The target is the bacterial thiamine biosynthesis protein ThiS.

Target sequence: MSVTIYLNQQAIELIASSSLQQLHSQLNLPAQGCVFSINGHVVPKSEWEQTMLSSGDQISLFQAIAGG

Starting nanobody, numbered sequentially along its chain: QVQLVETGGGLVQPGGSLRLSCTASGFTFSSYAMNWVRQAPGKGLEWLSGIEDRTGKKYYADSVKGRFTISRDNAKNTLYLQMNSLQPDDTAVYFCARIANSPDDTDENYWGQGTQVTVSS

Predicted structure:
């Protein structure tokens, strides 16, 4: 059972019921400066764990310069 | 409260230039790295450039390197993006952003309302 999402326009196959946090973990990326948006809406880091992904989700990911 | 306000967008012909400004309030601007991000019609967010708070070191995405210049004026609480050699593919809403520093941090990302840049003949 899988869902297909589009990360920066690349198709990614995920296990059904995957969260945004699980996607981040599977990509093995540092969390500092990491920004996700889904279908044009930014998802704050505090919501990654409870944000479930659906087939066809258009996800943008980038690493910004964090500081402060 | 944290507020970021972008200005300077508009309609420009291919090959033209624009300078965007982002005026910050509600926080110590000089203590935070700042970023420019854009969103083209029907597309996701694209990071363009960032500038560090302490060193002033500048970073650019490959798509804009050599054409765009980020800068900041801490005395005026203002972030700038000088955009040269604009092409139709640069058409987007441009946002300035202050991005949270830590994976365990409850600090929030802050975005401005965006300013529209349209590159067309």
């Amino acid at each position: 059972m899988s869902v297909t999402i589009y990360l920066n326009q690349q198709a990614i196959e995920l296990i059904a019921s995957s969260s945004l946090q699980q996607l981040h973990s599977q990509l093995n990326l540092p969390a500092q400066g990491c920004v996700f948006s889904i279908n044009g809406h930014v998802v704050p880091k505090s919501e990654w764990e409870q944000t479930m992904l659906s087939s066809g989700d258009q996800i943008s990911l980038f690493q910004a310069i964090a500081g402060g | 409260q944290v507020q970021l306000v972008e200005t300077g967008g508009g309609l420009v012909q291919p090959g033209g230039s624009l300078r965007l400004s982002c005026t910050a309030s509600g926080f110590t601007f000089s203590s935070y790295a700042m970023n420019w991000v854009r969103q083209a019609p029907g597309k996701g967010l694209e990071w363009l450039s960032g500038i560090e708070d302490r060193t002033g070191k500048k970073y650019y995405a490959d798509s804009v390197k050599g054409r765009f210049t980020i800068s900041r004026d801490n005395a005026k609480n203002t972030l700038y993006l000088q955009m040269n050699s604009l092409q139709p593919d640069d058409t987007a809403v441009y946002f300035c952003a202050r991005i949270a520093n830590s994976p365990d941090d409850t600090d929030e990302n802050y975005w401005g309302q965006g300013t529209q840049v349209t590159v067309s003949s």

All structures here are computed rather than measured, so read every effect on binding as a prediction.

Problem: Asn109, in the binder's CDR3 loop, only grazes the target's Val35. What does N109D do?

Solution: Predicted binding is improved, and this variant becomes the template, the design on which further mutations are made. Asp109 forms a salt bridge with the target's Lys45, and this pairing of opposite charges probably explains the gain. Elsewhere, binder Ala33 gains a backbone hydrogen bond to target Gly67, while binder Pro103 loses one to Lys45.

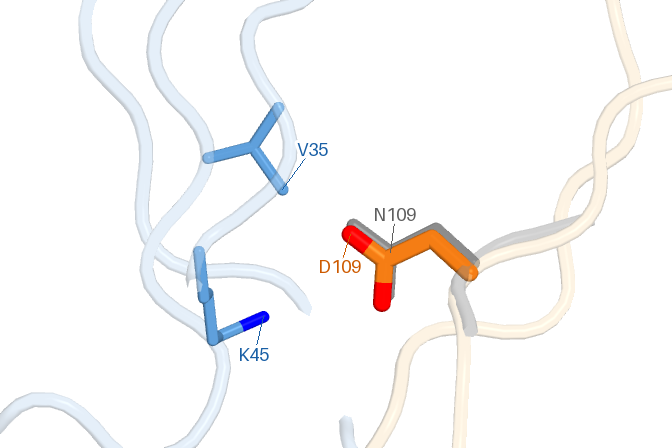
N109D, with the old side chain in gray, the new one in orange, and target residues Val35 and Lys45 in blue. Here and below, any dashes link polar atoms that lie close in one sampled model; the discussion ignores those that don't recur across predictions.

Problem: The binder's Ser31 in CDR1 brushes target Gly67 and Gly68, and its Gly50 in CDR2 brushes target Ile65. How does S31T/G50M fare?

Solution: It ranks far lower, and the template is kept. No reliable bound arrangement emerges. Methionine may need room near Ile65 that glycine leaves free, but its effect cannot be separated from that of the threonine.

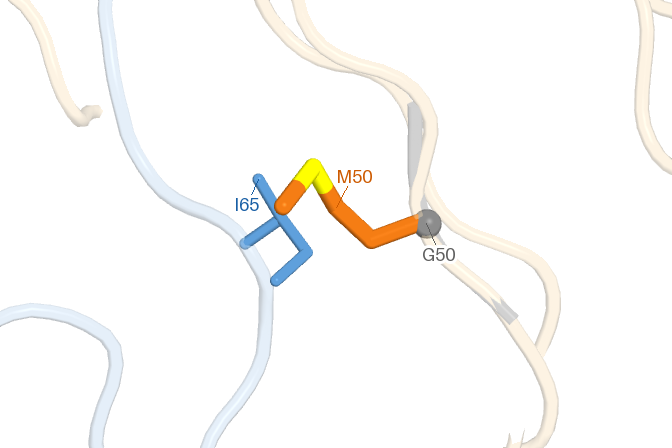
G50M beside target Ile65, with the variant laid onto the template's pose.

Problem: Binder Ala33 in CDR1 rests against target Ile65 and bonds to the Gly67 backbone. Binder Ile99 in CDR3 lies against target Gly33, Val35 and Ala64. What follows from A33Q/I99Y?

Solution: Predicted binding is greatly reduced, so neither mutation is retained. The modeled complex is too uncertain to show new contacts. Both mutations add bulk and polarity against a largely nonpolar surface, and either could be responsible.

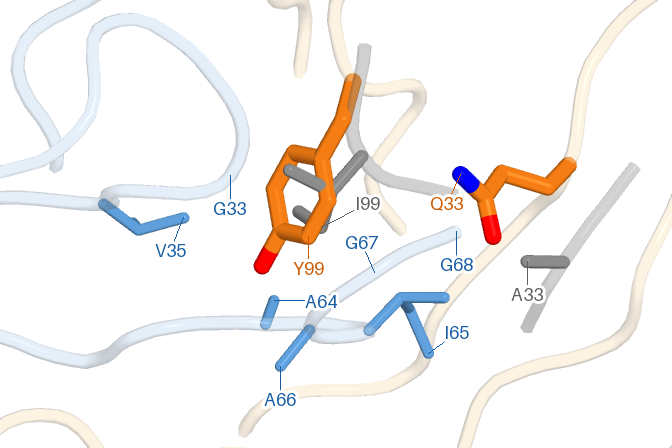
A33Q and I99Y with target Gly33, Val35 and the stretch from Ala64 to Gly68.

Problem: I99F puts a nonpolar ring where the binder's isoleucine meets target Gly33, Val35 and Ala64. How does it compare with the template?

Solution: The variant is a poorer predicted binder and is set aside. It cannot be placed on the target with confidence. Since phenylalanine is also hydrophobic, the likely difficulty is the fit of a broad, rigid ring.

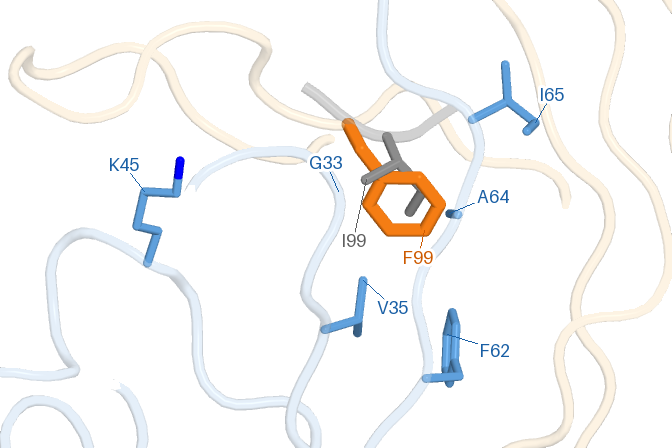
I99F among target Gly33, Val35, Lys45, Phe62, Ala64 and Ile65.

Problem: Binder Ala33 offers just a methyl group to target Ile65, while its backbone bonds to Gly67. What happens with A33W?

Solution: The mutation is predicted to be harmful, and alanine stays. The model settles on no dependable arrangement. Plausibly, the two backbones approach too closely here to accommodate tryptophan.

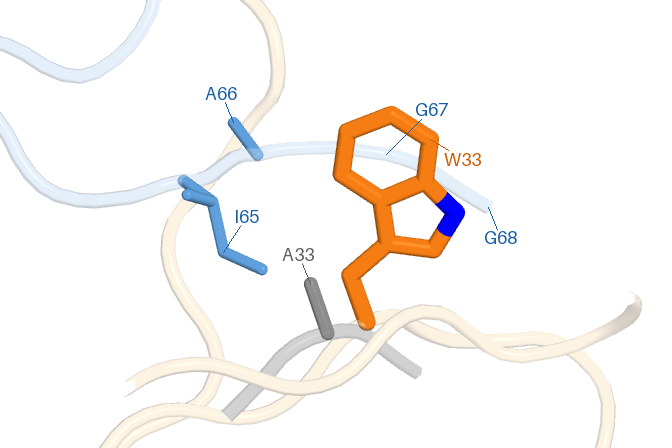
A33W next to target Ile65, Ala66, Gly67 and Gly68.

Problem: In the binder's CDR3, Ile99 covers target Gly33, Val35 and Ala64, while Asn101 hydrogen-bonds to target Gln32 and touches Ala66 and Gly67. What is the effect of I99Q/N101D?

Solution: The pair is predicted to diminish binding sharply and is dropped. Its contacts cannot be read reliably. Burying a polar amide at 99 or a new charge at 101 could each be costly, since both groups must give up water.

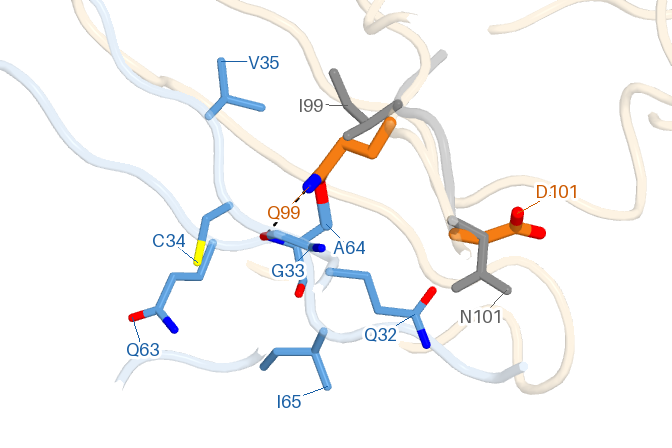
I99Q and N101D with target Gln32 to Val35 and Gln63 to Ile65.

Problem: What does I99Q do alone, changing only the binder side chain that faces target Gly33, Val35 and Ala64?

Solution: It too ranks far below the template, which stands. Again there is no trustworthy complex. I99Q is thus sufficient for a large predicted loss, probably because this patch offers an amide few hydrogen-bond partners. The effect of N101D remains unknown.

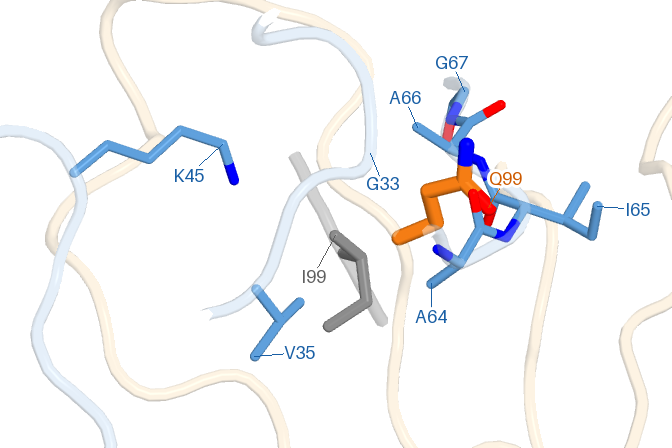
I99Q laid onto the template's pose, near target Gly33, Val35, Lys45 and Ala64 to Gly67.

Problem: I99M swaps the binder's branched side chain for a flexible, unbranched one at the same patch of target Gly33, Val35 and Ala64. Where does it rank?

Solution: Predicted binding is essentially unchanged, and the template keeps Ile99. Methionine preserves those contacts and reaches target Ala66, as does binder Ala33. However, binder Tyr32 loses its contact with target Gly68, and the hydrogen bonds from binder Ala33 and Asn101 disappear. A pliable nonpolar chain seems an acceptable substitute.

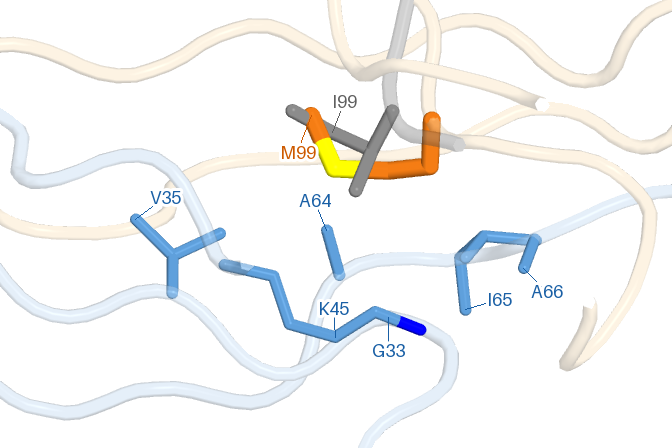
I99M with target Gly33, Val35, Lys45 and Ala64 to Ala66.

Problem: I99H presents an imidazole ring to target Gly33, Val35 and Ala64 in place of the binder's isoleucine. What is the result?

Solution: This is a much poorer predicted binder and is discarded. Its placement on the target is uncertain. Histidine is both rigid and polar, which fits the inference that this site prefers nonpolar side chains without rings.

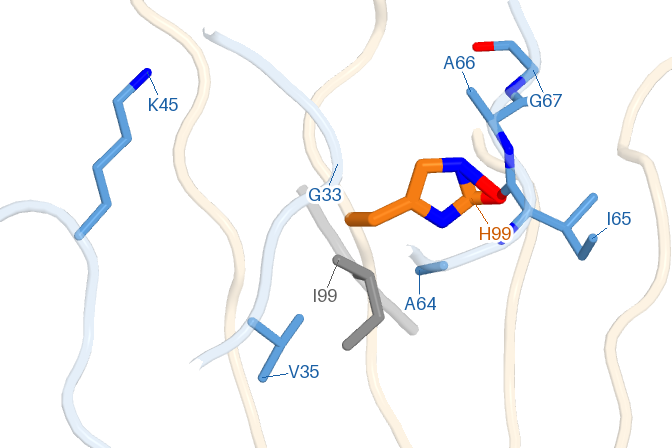
I99H with target Gly33, Val35, Lys45 and Ala64 to Gly67.

Problem: Glu108 in the binder's CDR3 makes no lasting contact with the target. Does E108D, which keeps the charge and removes one methylene group, matter?

Solution: It is predicted to boost binding and joins N109D in the template. Asp108 sits against target Ser46, hydrogen-bonding to it and to the backbone of Lys45 and Ser46. Its neighbor Asp109 gains contact with target Pro44 and a bond to the Lys45 backbone. Farther off, binder Leu45 gains target Val42 but loses its bond to Ser60, and binder Asn35 leaves Ala64. The shorter chain apparently holds the carboxylate where hydrogen-bond donors can meet it.

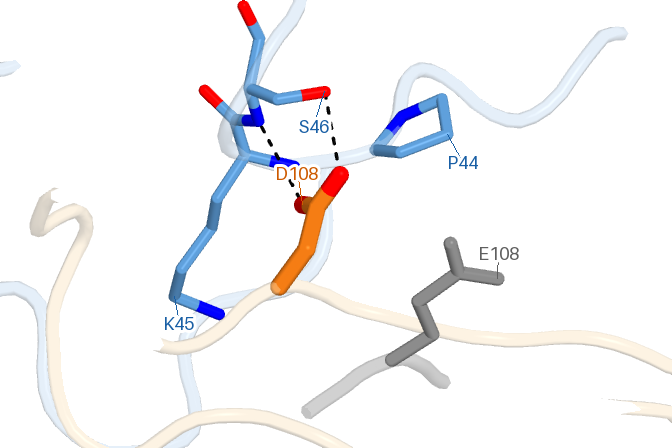
E108D beside target Pro44, Lys45 and Ser46.

Problem: Tyr32 in the binder's CDR1 lies against the target's terminal Gly68. How does Y32L affect the design?

Solution: Predicted binding is reduced, so tyrosine remains. Leucine still touches Gly68, and binder Asn35 regains target Ala64, but binder Asp108 loses its bonds to the target backbone and Pro103 parts from target Lys45. A flat ring may seat the target's tail better, though the local contacts do not explain these distant losses.

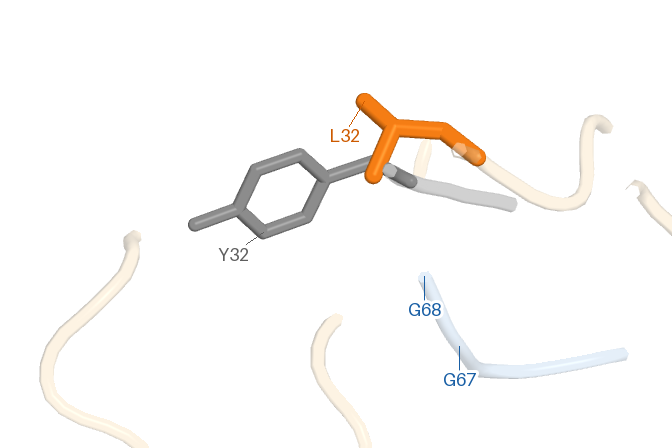
Y32L near target Gly67 and Gly68.

Problem: Y32Q/S102T changes the binder's tyrosine against target Gly68 along with its CDR3 serine, which skims target Ala31 and Lys45. How does the pair do?

Solution: The variant ranks lower and is not adopted. Gln32 of the binder hardly reaches the target's tail, and Thr102 has no consistent contact. Backbone hydrogen bonds from binder Ala100 and Asn101 are also lost. Removing the aromatic ring is a plausible cause, as with Y32L, but S102T may contribute.

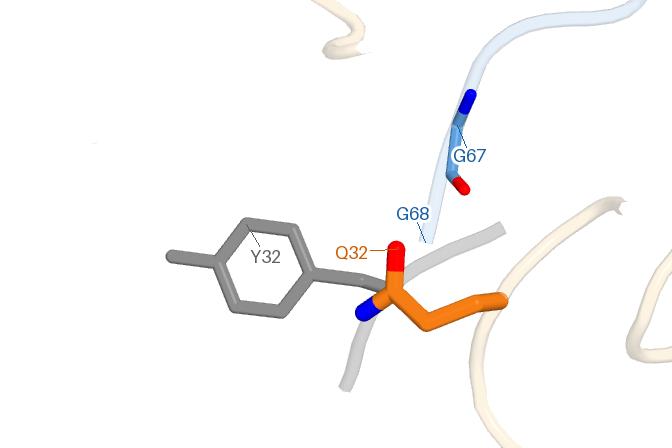
Y32Q near target Gly67 and Gly68.

Problem: Binder Glu52 in CDR2 lightly touches target Ile65. Binder Asn101 contacts target Ala66 and bonds to Gln32 through both backbone and side chain. What comes of E52K/N101G?

Solution: The variant is a better predicted binder, and both mutations enter the template. Lys52 lies against Ile65, and Gly101 keeps a backbone bond to Gln32. Binder Ile99 now reaches Ala66. Target Lys45 gains bonds to the backbones of binder Ser102 and Asp104, while losing its links to Ala100 and Pro103 and its salt bridge with Asp109. Lysine's long hydrocarbon stem may suit Ile65, and glycine may let CDR3 resettle, but neither can be credited alone.

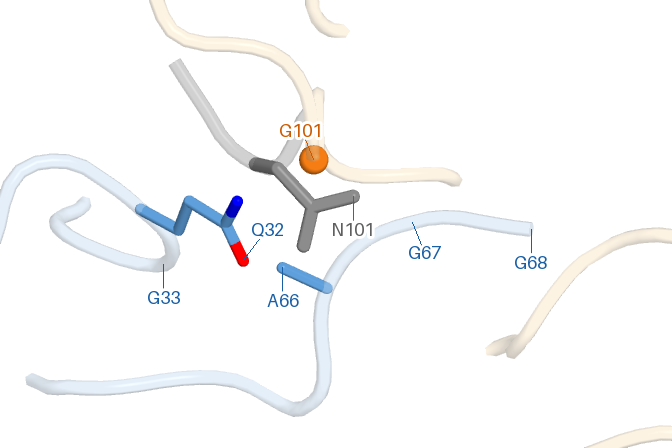
N101G with target Gln32, Gly33 and Ala66 to Gly68.

Problem: Binder Asp108 hydrogen-bonds to target Ser46 and to the backbone of Lys45 and Ser46. What happens when D108S puts a hydroxyl there?

Solution: The mutation is predicted to be very harmful, and Asp108 is kept. Serine makes no stable contact, and binder Asp104 loses its bond to Lys45, although binder Asp53 gains target Gly68. Given the earlier glutamate, the site seems to need both a carboxylate and a particular reach.

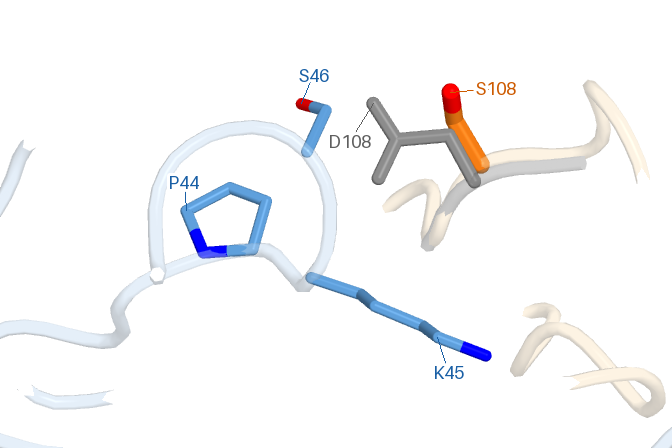
D108S beside target Pro44, Lys45 and Ser46.

Problem: Asp105 in the binder's CDR3 has no persistent contact with the target. What does D105P change?

Solution: The variant ranks higher and becomes the template. Proline also stays clear of the target, so direct contact does not explain the gain. Binder Ala100 now meets target Lys45, binder Asp53 meets Gly68, and the backbone bond to target Gln32 passes from Gly101 to Ser102. Proline restricts backbone motion and may favor a useful loop shape; removing a charge from an acidic loop could also help.

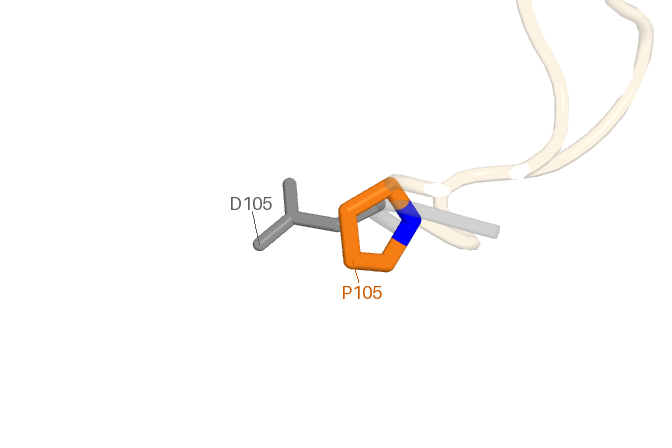
D105P, with no target residue close enough to be drawn.

Problem: Binder Ala33 still touches target Ile65 and bonds to the Gly67 backbone. How does A33L, with its larger aliphatic side chain, fare?

Solution: Predicted binding is strongly reduced, leaving the template as it is. Leucine contacts Ile65 and Ala66 and keeps the backbone bond, but binder Trp47 and Lys52 lose Ile65, and Asp53 loses Gly68. The added bulk seems to displace neighboring contacts, so a residue can touch more of the target while the interface as a whole suffers.

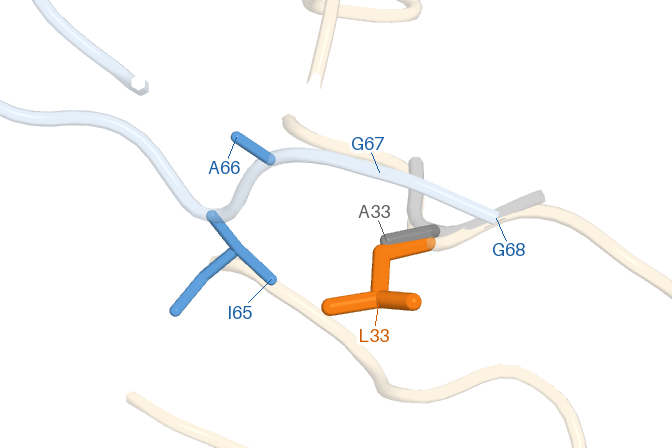
A33L next to target Ile65, Ala66, Gly67 and Gly68.

Problem: Binder Asn35 in CDR1 touches target Ile65 and hydrogen-bonds to its backbone, while binder Gly101 just brushes target Gln32, Ala66 and Gly67. What does N35Y/G101S do?

Solution: It ranks far lower, and neither mutation is carried forward. Tyr35 spreads over target Ala64, Ile65 and Ala66 without the hydrogen bond, and Ser101 only grazes Gln32. Binder Tyr59 and Ala100 gain contacts, but Tyr32 and Ala33 lose their hold on the target's tail. The large ring may push that tail aside, though the serine could share responsibility.

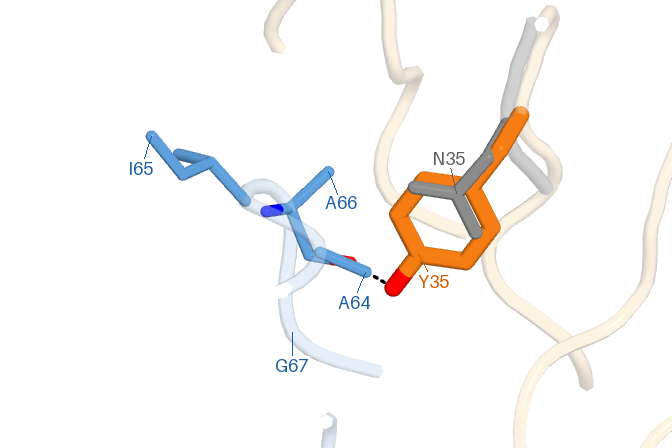
N35Y with target Ala64, Ile65, Ala66 and Gly67.

The best design overall carries E52K/N101G/D105P/E108D/N109D. It ranks far higher than the starting nanobody, and its interface is predicted with confidence.

Final sequence: QVQLVETGGGLVQPGGSLRLSCTASGFTFSSYAMNWVRQAPGKGLEWLSGIKDRTGKKYYADSVKGRFTISRDNAKNTLYLQMNSLQPDDTAVYFCARIAGSPDPTDDDYWGQGTQVTVSS

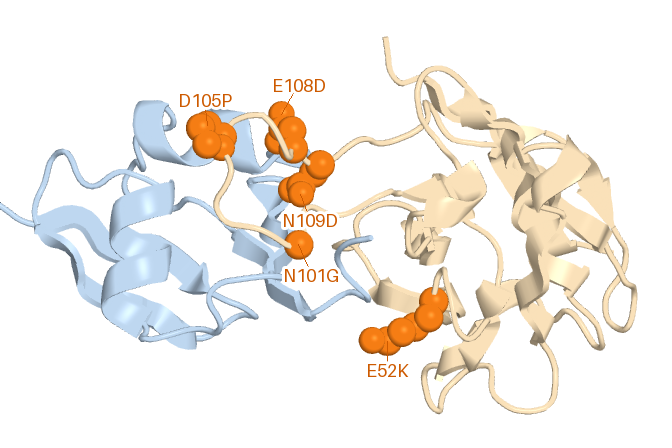
The whole final complex, with the target in pale blue, the binder in pale orange, and side chains that differ from the start as orange spheres.

The predictions favor a binder that fits closely around the target's tail, from Ala64 to Gly68. On the binder, this means a small alanine at 33, tyrosine at 32, and a nonpolar, nonaromatic residue at 99, either isoleucine or methionine, which also covers target Gly33 and Val35. Binder Asn35 bonds to the backbone of target Ile65, with Lys52 and Tyr59 alongside that residue. The binder's framework residues Val37, Leu45, Trp47 and Trp111, none of them varied, supply a hydrophobic surface for target Phe62, Val42 and Val35.

Around target Lys45 and Ser46, the predictions favor aspartates at binder positions 108 and 109, supported by hydrogen bonds from the CDR3 backbone. That loop does best with proline at 105 and with glycine at 101, the latter introduced only together with Lys52. The changes to avoid, by these predictions, are added bulk at 33, rings or polar groups at 99, loss of the ring at 32, a longer or uncharged side chain at 108, and possibly large residues at 35 and 50.